The starting design is a 63-residue minibinder that lays two helices against a largely helical surface of the protein GrpE from Chloroflexota.

Target sequence: MTVEKQEKNKKRTHNEENEENHPADEDQTMIGLTYDEYTAMEQELETLQEQVAEQKDSWLRTCAEFDNYKKRVQRDTARVNQDALASTVKSFLVIADDLERALKDKPVGKDSAAWVEGIELIYQKLLNQMKNQGVERMDVNPGDAFDPNIHEAITHEEHPDYTGGQIIDIVQPGYRITDRVIRPAMVRVAQ

Starting binder: SEEEKQEEKQNLFKALRKAIEKVRKAWKKLKDDDDDDDAKEEIKKGLLEIAENFPLLFQLFSQ

Predicted starting complex, target first:
Amino acid sequence: MTVEKQEKNKKRTHNEENEENHPADEDQTMIGLTYDEYTAMEQELETLQEQVAEQKDSWLRTCAEFDNYKKRVQRDTARVNQDALASTVKSFLVIADDLERALKDKPVGKDSAAWVEGIELIYQKLLNQMKNQGVERMDVNPGDAFDPNIHEAITHEEHPDYTGGQIIDIVQPGYRITDRVIRPAMVRVAQ
Amino acid sequence: SEEEKQEEKQNLFKALRKAIEKVRKAWKKLKDDDDDDDAKEEIKKGLLEIAENFPLLFQLFSQ
Repeated sequence: MTVEKQEKNKKRTHNEENEENHPADEDQTMIGLTYDEYTAMEQELETLQEQVAEQKDSWLRTCAEFDNYKKRVQRDTARVNQDALASTVKSFLVIADDLERALKDKPVGKDSAAWVEGIELIYQKLLNQMKNQGVERMDVNPGDAFDPNIHEAITHEEHPDYTGGQIIDIVQPGYRITDRVIRPAMVRVAQ
Repeated sequence: SEEEKQEEKQNLFKALRKAIEKVRKAWKKLKDDDDDDDAKEEIKKGLLEIAENFPLLFQLFSQ
């Protein structure tokens, strides 16, 4: 704390005086600062205040950048996890289609009957587990309008019963989890 | 920790994809030789492994 000093010199017109400690504002002043020294201290204080303001602004920018980074990491992580979930279910659905087709065609021989029965029970358990978790088969019917967001056209054909943009039939069922398409329904579309 | 949860999810995905691939490979063998008892057993084991891990996957995502 710089103590301002006031000193009067009755024989001088000088405007600066030094005085030892004083308990009041005027009395605690000790003459040790010229006008030039006081002005230099004010200038240094202003410079330091500017530096503090600059550091505060820099800190706030760094905080904002960090917040943006956190949001980006959270968004990217969520997308990676959802992509991995969808891809894993999609890979299983390939097997599920093959199993359904094979179980429908009747197994060979009595030696395989117990194995087929066991496989069918496990397969039904897996389908039920997927259904309970929200993996749904898309409800697609002939005559429905083709929607490229949820359907995949295998062919475009003229058909006597359907007009352009209508689904003729479903070649492979589509699946979704809640709000995400895992596999589009593969359909034939009328021309 | 968030890093440990993310690693658990990735390990579970890896295990499930590995079991799915085992079943796919064994299915190809069975198509080539419908009396391949080793292929039949591998399909059964793989499907059971998928059935055990599939609910865990959704459990980790539903927190």

The binder's first helix runs along GrpE from Asn81 past Ile95 to Trp115. Its second returns over Ile119, Leu126 and Met130 to Leu85. Most contacts are hydrophobic, with hydrogen bonds near both ends.

The structures here are computed, so every binding effect is a prediction too. Each variant is built on the template, the best design so far, and compared with it. Mutations always refer to the binder.

## L47R and L48F

In the second helix, Leu47 rests against GrpE's Leu99 and Ile119, and Leu48 against its Ile122. With L47R and L48F, is predicted binding stronger or weaker?

Neither; it is about equal, and the template stays. The binder shifts its pose, Arg47 keeps only Ile119, and Phe48 finds no lasting partner. The contacts don't explain why this costs so little.

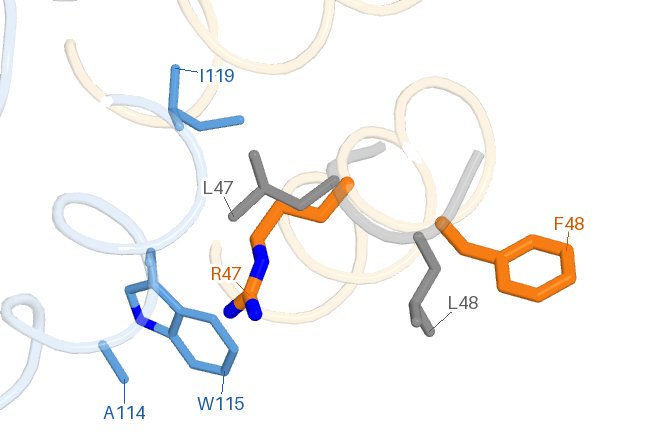
L47R and L48F near GrpE's Ala114, Trp115 and Ile119, with the old binder overlaid on the new pose, old side chains gray, new ones orange and target residues blue. Throughout, dashed lines are the polar contacts of just the one model drawn; the description keeps to bonds found in a majority of the models.

## F13S

Phe13, in the first helix, covers GrpE's Ala84 and Leu85. Does F13S strengthen the predicted hold?

No, it stays roughly where it was. The small serine only grazes target Thr88, but the binder's Arg17 and Leu57 now lean on that threonine, perhaps compensating for the missing ring.

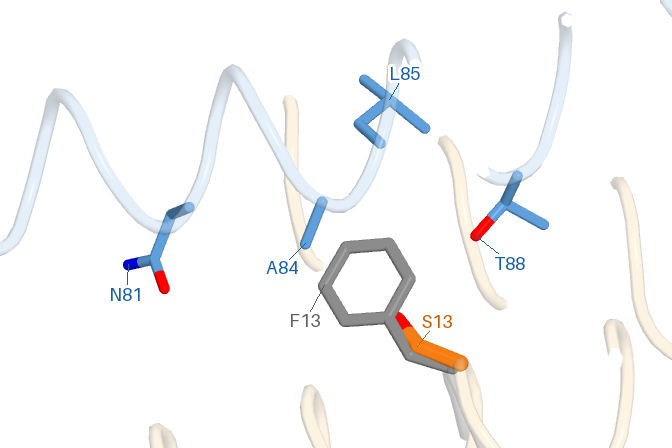
F13S with GrpE's Asn81, Ala84, Leu85 and Thr88.

## K9L

Lys9, early in the first helix, just brushes GrpE's Asn81. What is the predicted verdict on K9L?

No real change. Leucine is equally peripheral, so there is probably little for it to bury. Farther along, binder Trp27 picks up target Trp115.

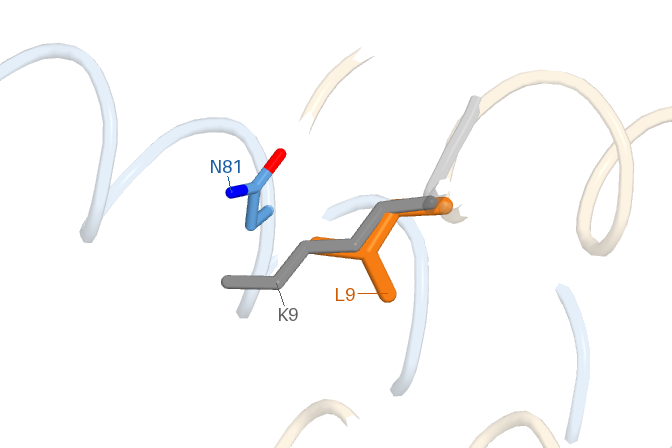
K9L beside GrpE's Asn81.

## F13L

F13L puts a smaller hydrophobic side chain where Phe13 meets GrpE's Ala84 and Leu85. Is it a predicted upgrade or downgrade?

A sideways move. Leu13 keeps only Ala84, while binder Phe54 gains target Leu126 and binder Leu16 loses target Thr88. As with serine, the ring appears dispensable.

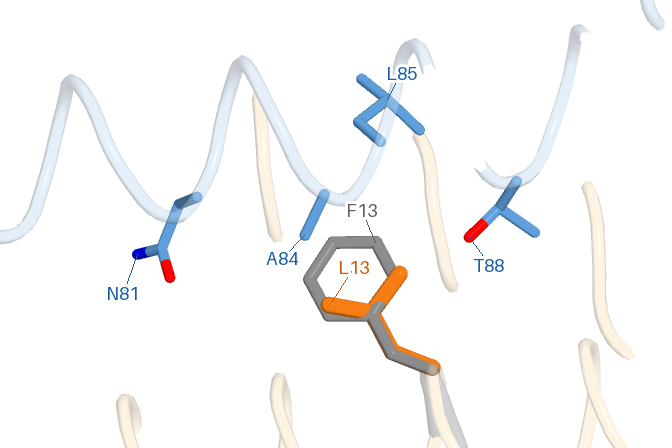
F13L with GrpE's Asn81, Ala84, Leu85 and Thr88.

## F61S

Phe61, near the end of the second helix, lies against GrpE's Asn81 and Leu85. How does F61S compare with the template in predicted affinity?

It matches closely. Serine makes no consistent contact, which suggests the ring contributes little.

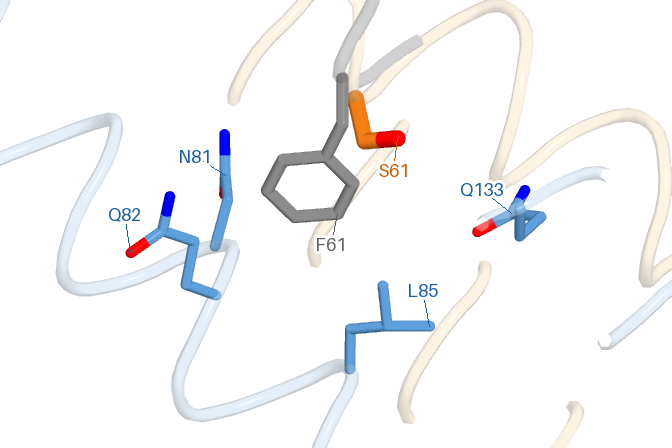
F61S with GrpE's Asn81, Gln82, Leu85 and Gln133.

## L30W and F61L

Leu30, late in the first helix, touches GrpE's Trp115, while Phe61 meets its Asn81 and Leu85. Is the L30W and F61L variant predicted to be better, worse or tied?

Better, and it becomes the template. Both new residues keep the old partners, although binder Leu57 loosens from target Leu85. Tryptophan may bury more surface, and leucine may fit more easily, but the mutations arrive together and neither can take the credit.

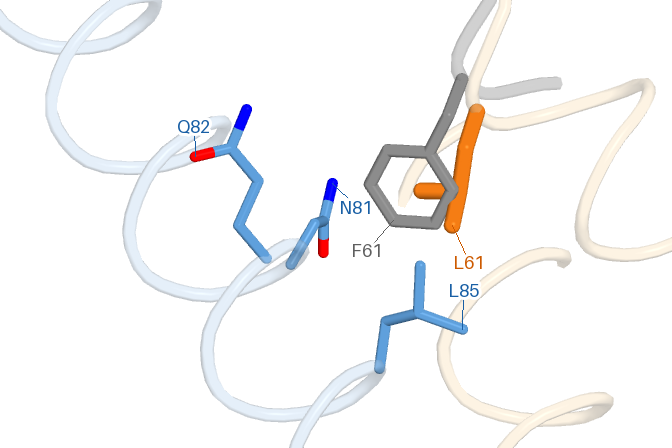
F61L with GrpE's Asn81, Gln82 and Leu85.

## K40F and L47M

Lys40, in the second helix, hydrogen-bonds to GrpE's Ser112 and lies against its Trp115, where it also makes a backbone hydrogen bond. Leu47 touches target Leu99 and Ile119. Do K40F and L47M make predicted binding stronger or weaker?

Much weaker, so both are dropped. The pose changes, Phe40 keeps Trp115 without the hydrogen bonds, and Met47 trades Leu99 for Trp115. Since position 47 tolerated arginine in an earlier pair, losing the lysine's polar anchor is a plausible cause, though it is not tested alone.

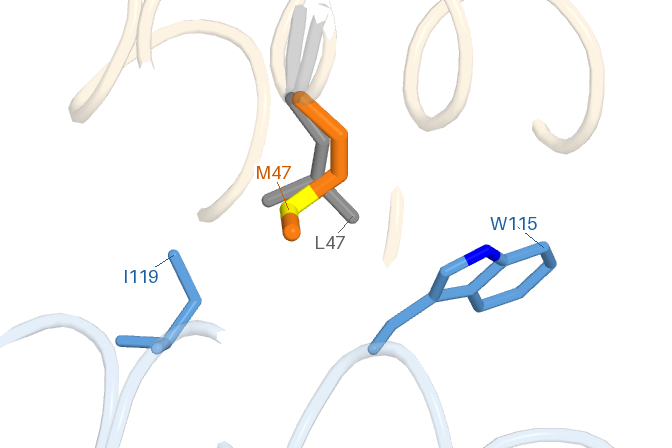
L47M with GrpE's Trp115 and Ile119, the old binder overlaid on the new pose.

## I20K and I43M

Ile20, midway along the first helix, sits against GrpE's Ser91 and Phe92. Ile43, in the second, touches its Trp115. Do I20K and I43M strengthen the predicted hold?

No, it gets far weaker. Met43 keeps Trp115, but Lys20 moves to Ile95. Binder residues Gln6 and Gln10 lose their hydrogen bonds to target Asn81, and Phe13 leaves target Leu85. New contacts from binder Leu16 and Ala51 to target Phe92 and Gln129 don't rescue it. A charge probably suits this hydrophobic stretch poorly, although the methionine may share the blame.

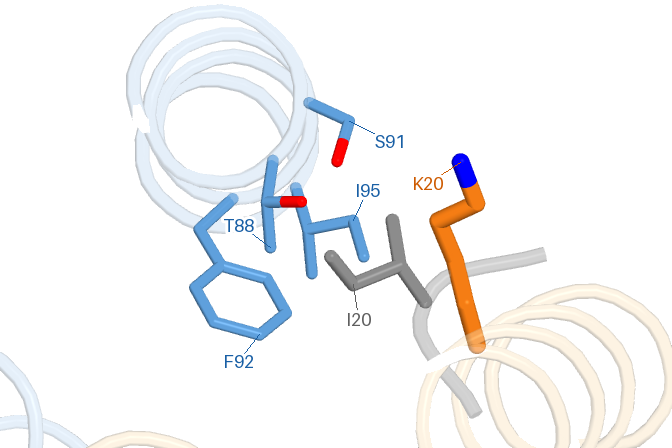
I20K with GrpE's Thr88, Ser91, Phe92 and Ile95.

## L57F

Leu57, in the second helix, now only skims GrpE's Leu85. What is the predicted verdict on L57F?

Strongly unfavorable. Phe57 does reach target Ala84 and Leu85, and binder Ala51 gains a backbone hydrogen bond to target Gln129. But binder Phe13 shifts from Leu85 to Thr88, and Gln6 and Gln10 again let go of target Asn81. The larger ring seems to win its contacts by crowding the first helix.

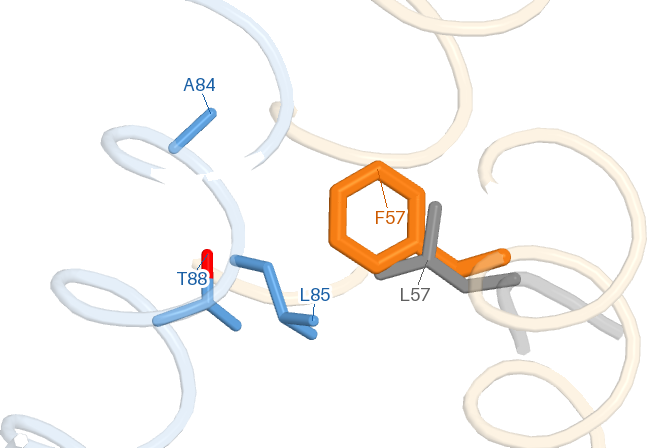
L57F with GrpE's Ala84, Leu85 and Thr88.

## W30E

Trp30 rests against GrpE's Trp115. Is W30E a predicted upgrade or downgrade?

A downgrade, and the template stays. Glu30 hydrogen-bonds to target Ser112 instead, and the binder sits differently. A charged group is likely a poor substitute for a hydrophobic one beside the target's tryptophan.

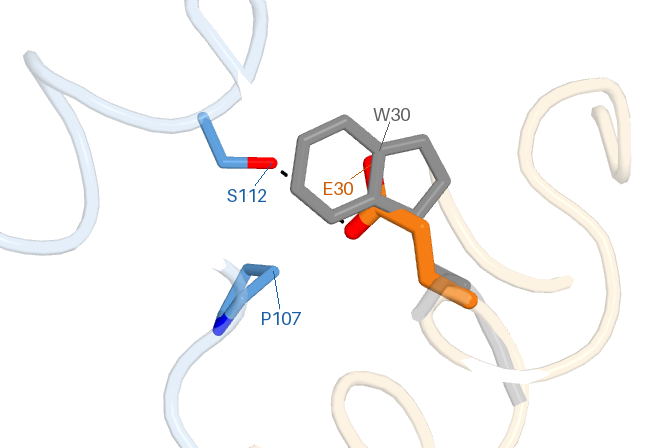
W30E with GrpE's Pro107 and Ser112, the old binder overlaid on the new pose.

## D34E

Asp34, in the loop between the binder's helices, has no regular partner on GrpE. How does D34E compare in predicted affinity?

It is level with the template. The longer side chain keeps the charge and just reaches target Pro107 and Ser112, apparently too lightly to matter.

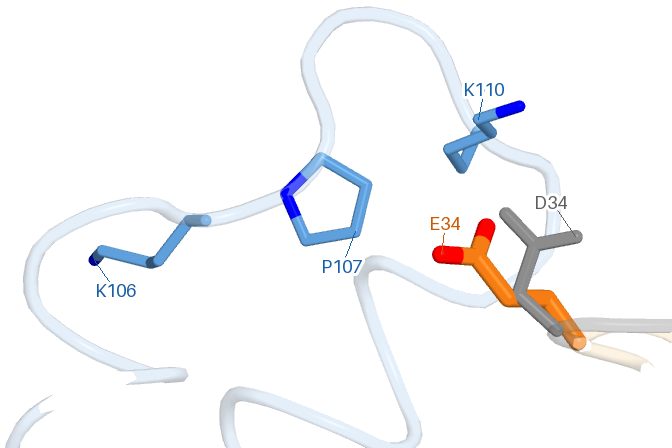
D34E with GrpE's Lys106, Pro107 and Lys110.

## W27L

Trp27, in the first helix, spans GrpE's Asp98, Leu99 and Ala102. Is W27L predicted to be better, worse or tied?

Better, and it joins L30W and F61L in the template. Leu27 touches only Leu99, but its neighbors gain. Binder Trp30 reaches target Ala102, and binder Asp34 forms a salt bridge with target Lys106. Ala51 also adds a backbone hydrogen bond to target Gln129. Removing bulk probably lets this end of the binder settle closer.

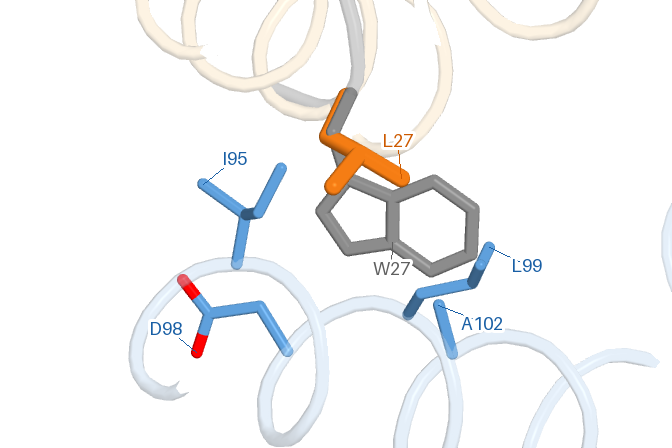
W27L with GrpE's Ile95, Asp98, Leu99 and Ala102.

## A51L

Ala51, in the second helix, touches GrpE's Leu126 and makes that backbone bond to Gln129. With A51L, is predicted binding stronger or weaker?

About equal, so alanine stays. Leucine keeps both interactions and adds target Lys125, while binder Leu47 reaches target Leu126. There seems to be room for more bulk, but little reward.

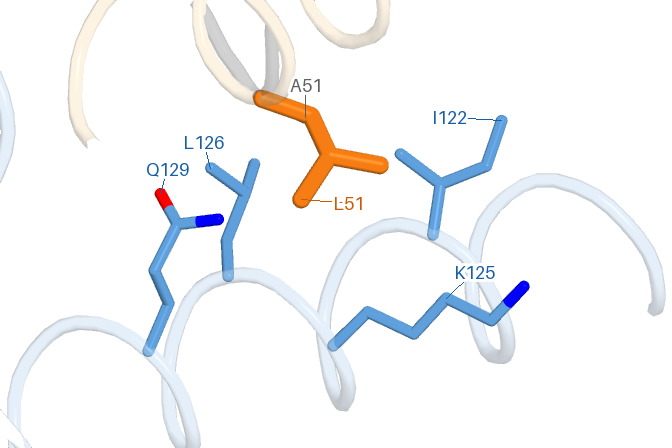
A51L with GrpE's Ile122, Lys125, Leu126 and Gln129.

## K9L and L27A

Lys9 still grazes GrpE's Asn81, and Leu27 rests on its Leu99. Do K9L and L27A strengthen the predicted hold?

No, it hardly moves, and neither is kept. Leu9 stays marginal, Ala27 only brushes Leu99, and binder Gln10 loses its bond to Asn81. Target Lys106 gains a backbone hydrogen bond with binder Lys31 and closer contact with Asp34. This fits the idea that leaving room at position 27 matters more than the contact made there.

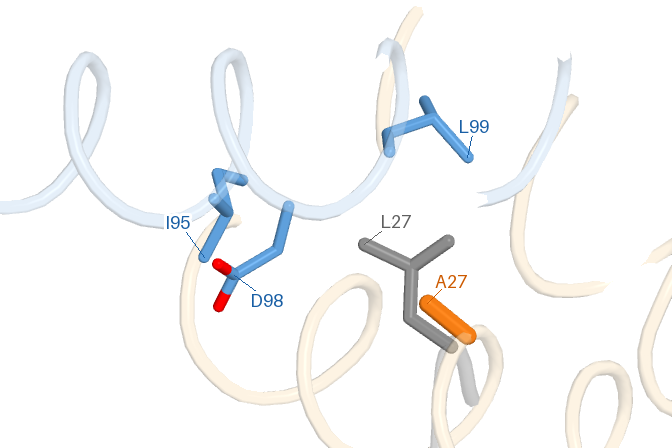
L27A with GrpE's Ile95, Asp98 and Leu99.

## W30I

Trp30 now nestles among GrpE's Ala102, Leu103, Lys106 and Trp115, with a backbone hydrogen bond to Lys106. What is the predicted verdict on W30I?

No real change, so tryptophan remains. Ile30 has no persistent target contact and the Asp34 salt bridge disappears, while binder Leu27 gains target Ile95. The contacts don't account for the tie. Glutamate's poorer showing on the earlier template may reflect its charge more than the missing ring.

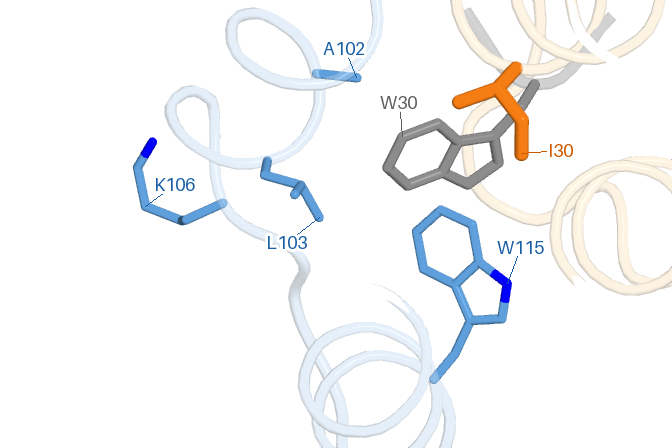
W30I with GrpE's Ala102, Leu103, Lys106 and Trp115.

## K9I

K9I places a branched hydrophobic side chain where Lys9 skims GrpE's Asn81. Is it a predicted upgrade or downgrade?

Neither, and it is not kept. Isoleucine, like leucine, stays at the fringe. Elsewhere, binder Phe13 adds target Thr88, and Lys31 and Asp34 engage target Lys106, without evident benefit.

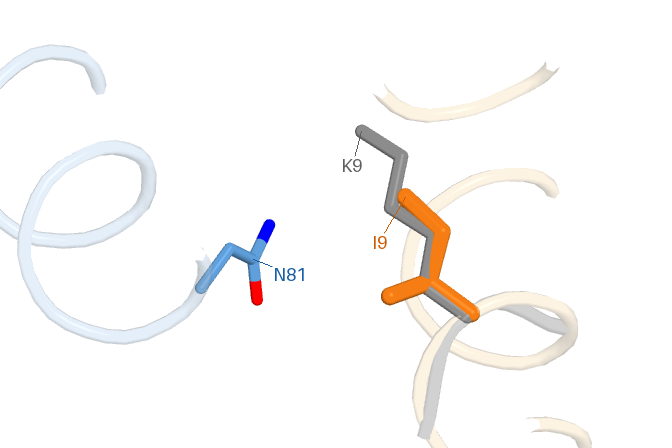
K9I beside GrpE's Asn81.

## What GrpE wants from a binder

The best design carries W27L, L30W and F61L. It is predicted to bind far better than the start, with a confidently modeled interface.

Final binder: SEEEKQEEKQNLFKALRKAIEKVRKALKKWKDDDDDDDAKEEIKKGLLEIAENFPLLFQLLSQ

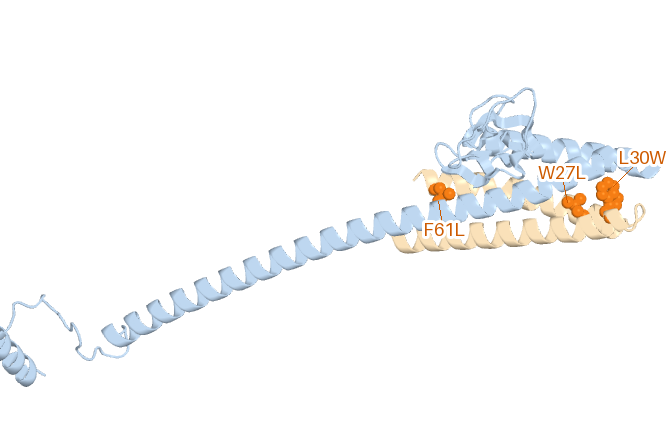
The final complex, with GrpE pale blue, the binder pale orange and the side chains that differ from the start as orange spheres.

The predictions favor a hydrophobic core with polar anchors at its ends. Binder residues Ile20, Leu47, Ile50, Phe54 and Phe58 cover the target surface formed by Leu85, Phe92, Ile95, Leu99, Ile119, Leu126 and Met130, though none of the five is tested alone. At one end, binder Gln6 and Gln10 hydrogen-bond to target Asn81, and two of the large predicted losses break both bonds. At the other, binder Lys40 holds target Ser112 and Trp115, and Asp34 pairs with target Lys106.

The models prefer a modest side chain at binder position 27, a hydrophobic one at 30, and leucine over phenylalanine at 57. Positions 9, 13, 51 and 61 tolerate the substitutions tried. They argue against glutamate at 30 and, less certainly because the mutations came in pairs, against a charge at 20 or losing the lysine at 40. Extra bulk can add local contacts and still weaken predicted binding, so each side chain needs to leave its neighbors room.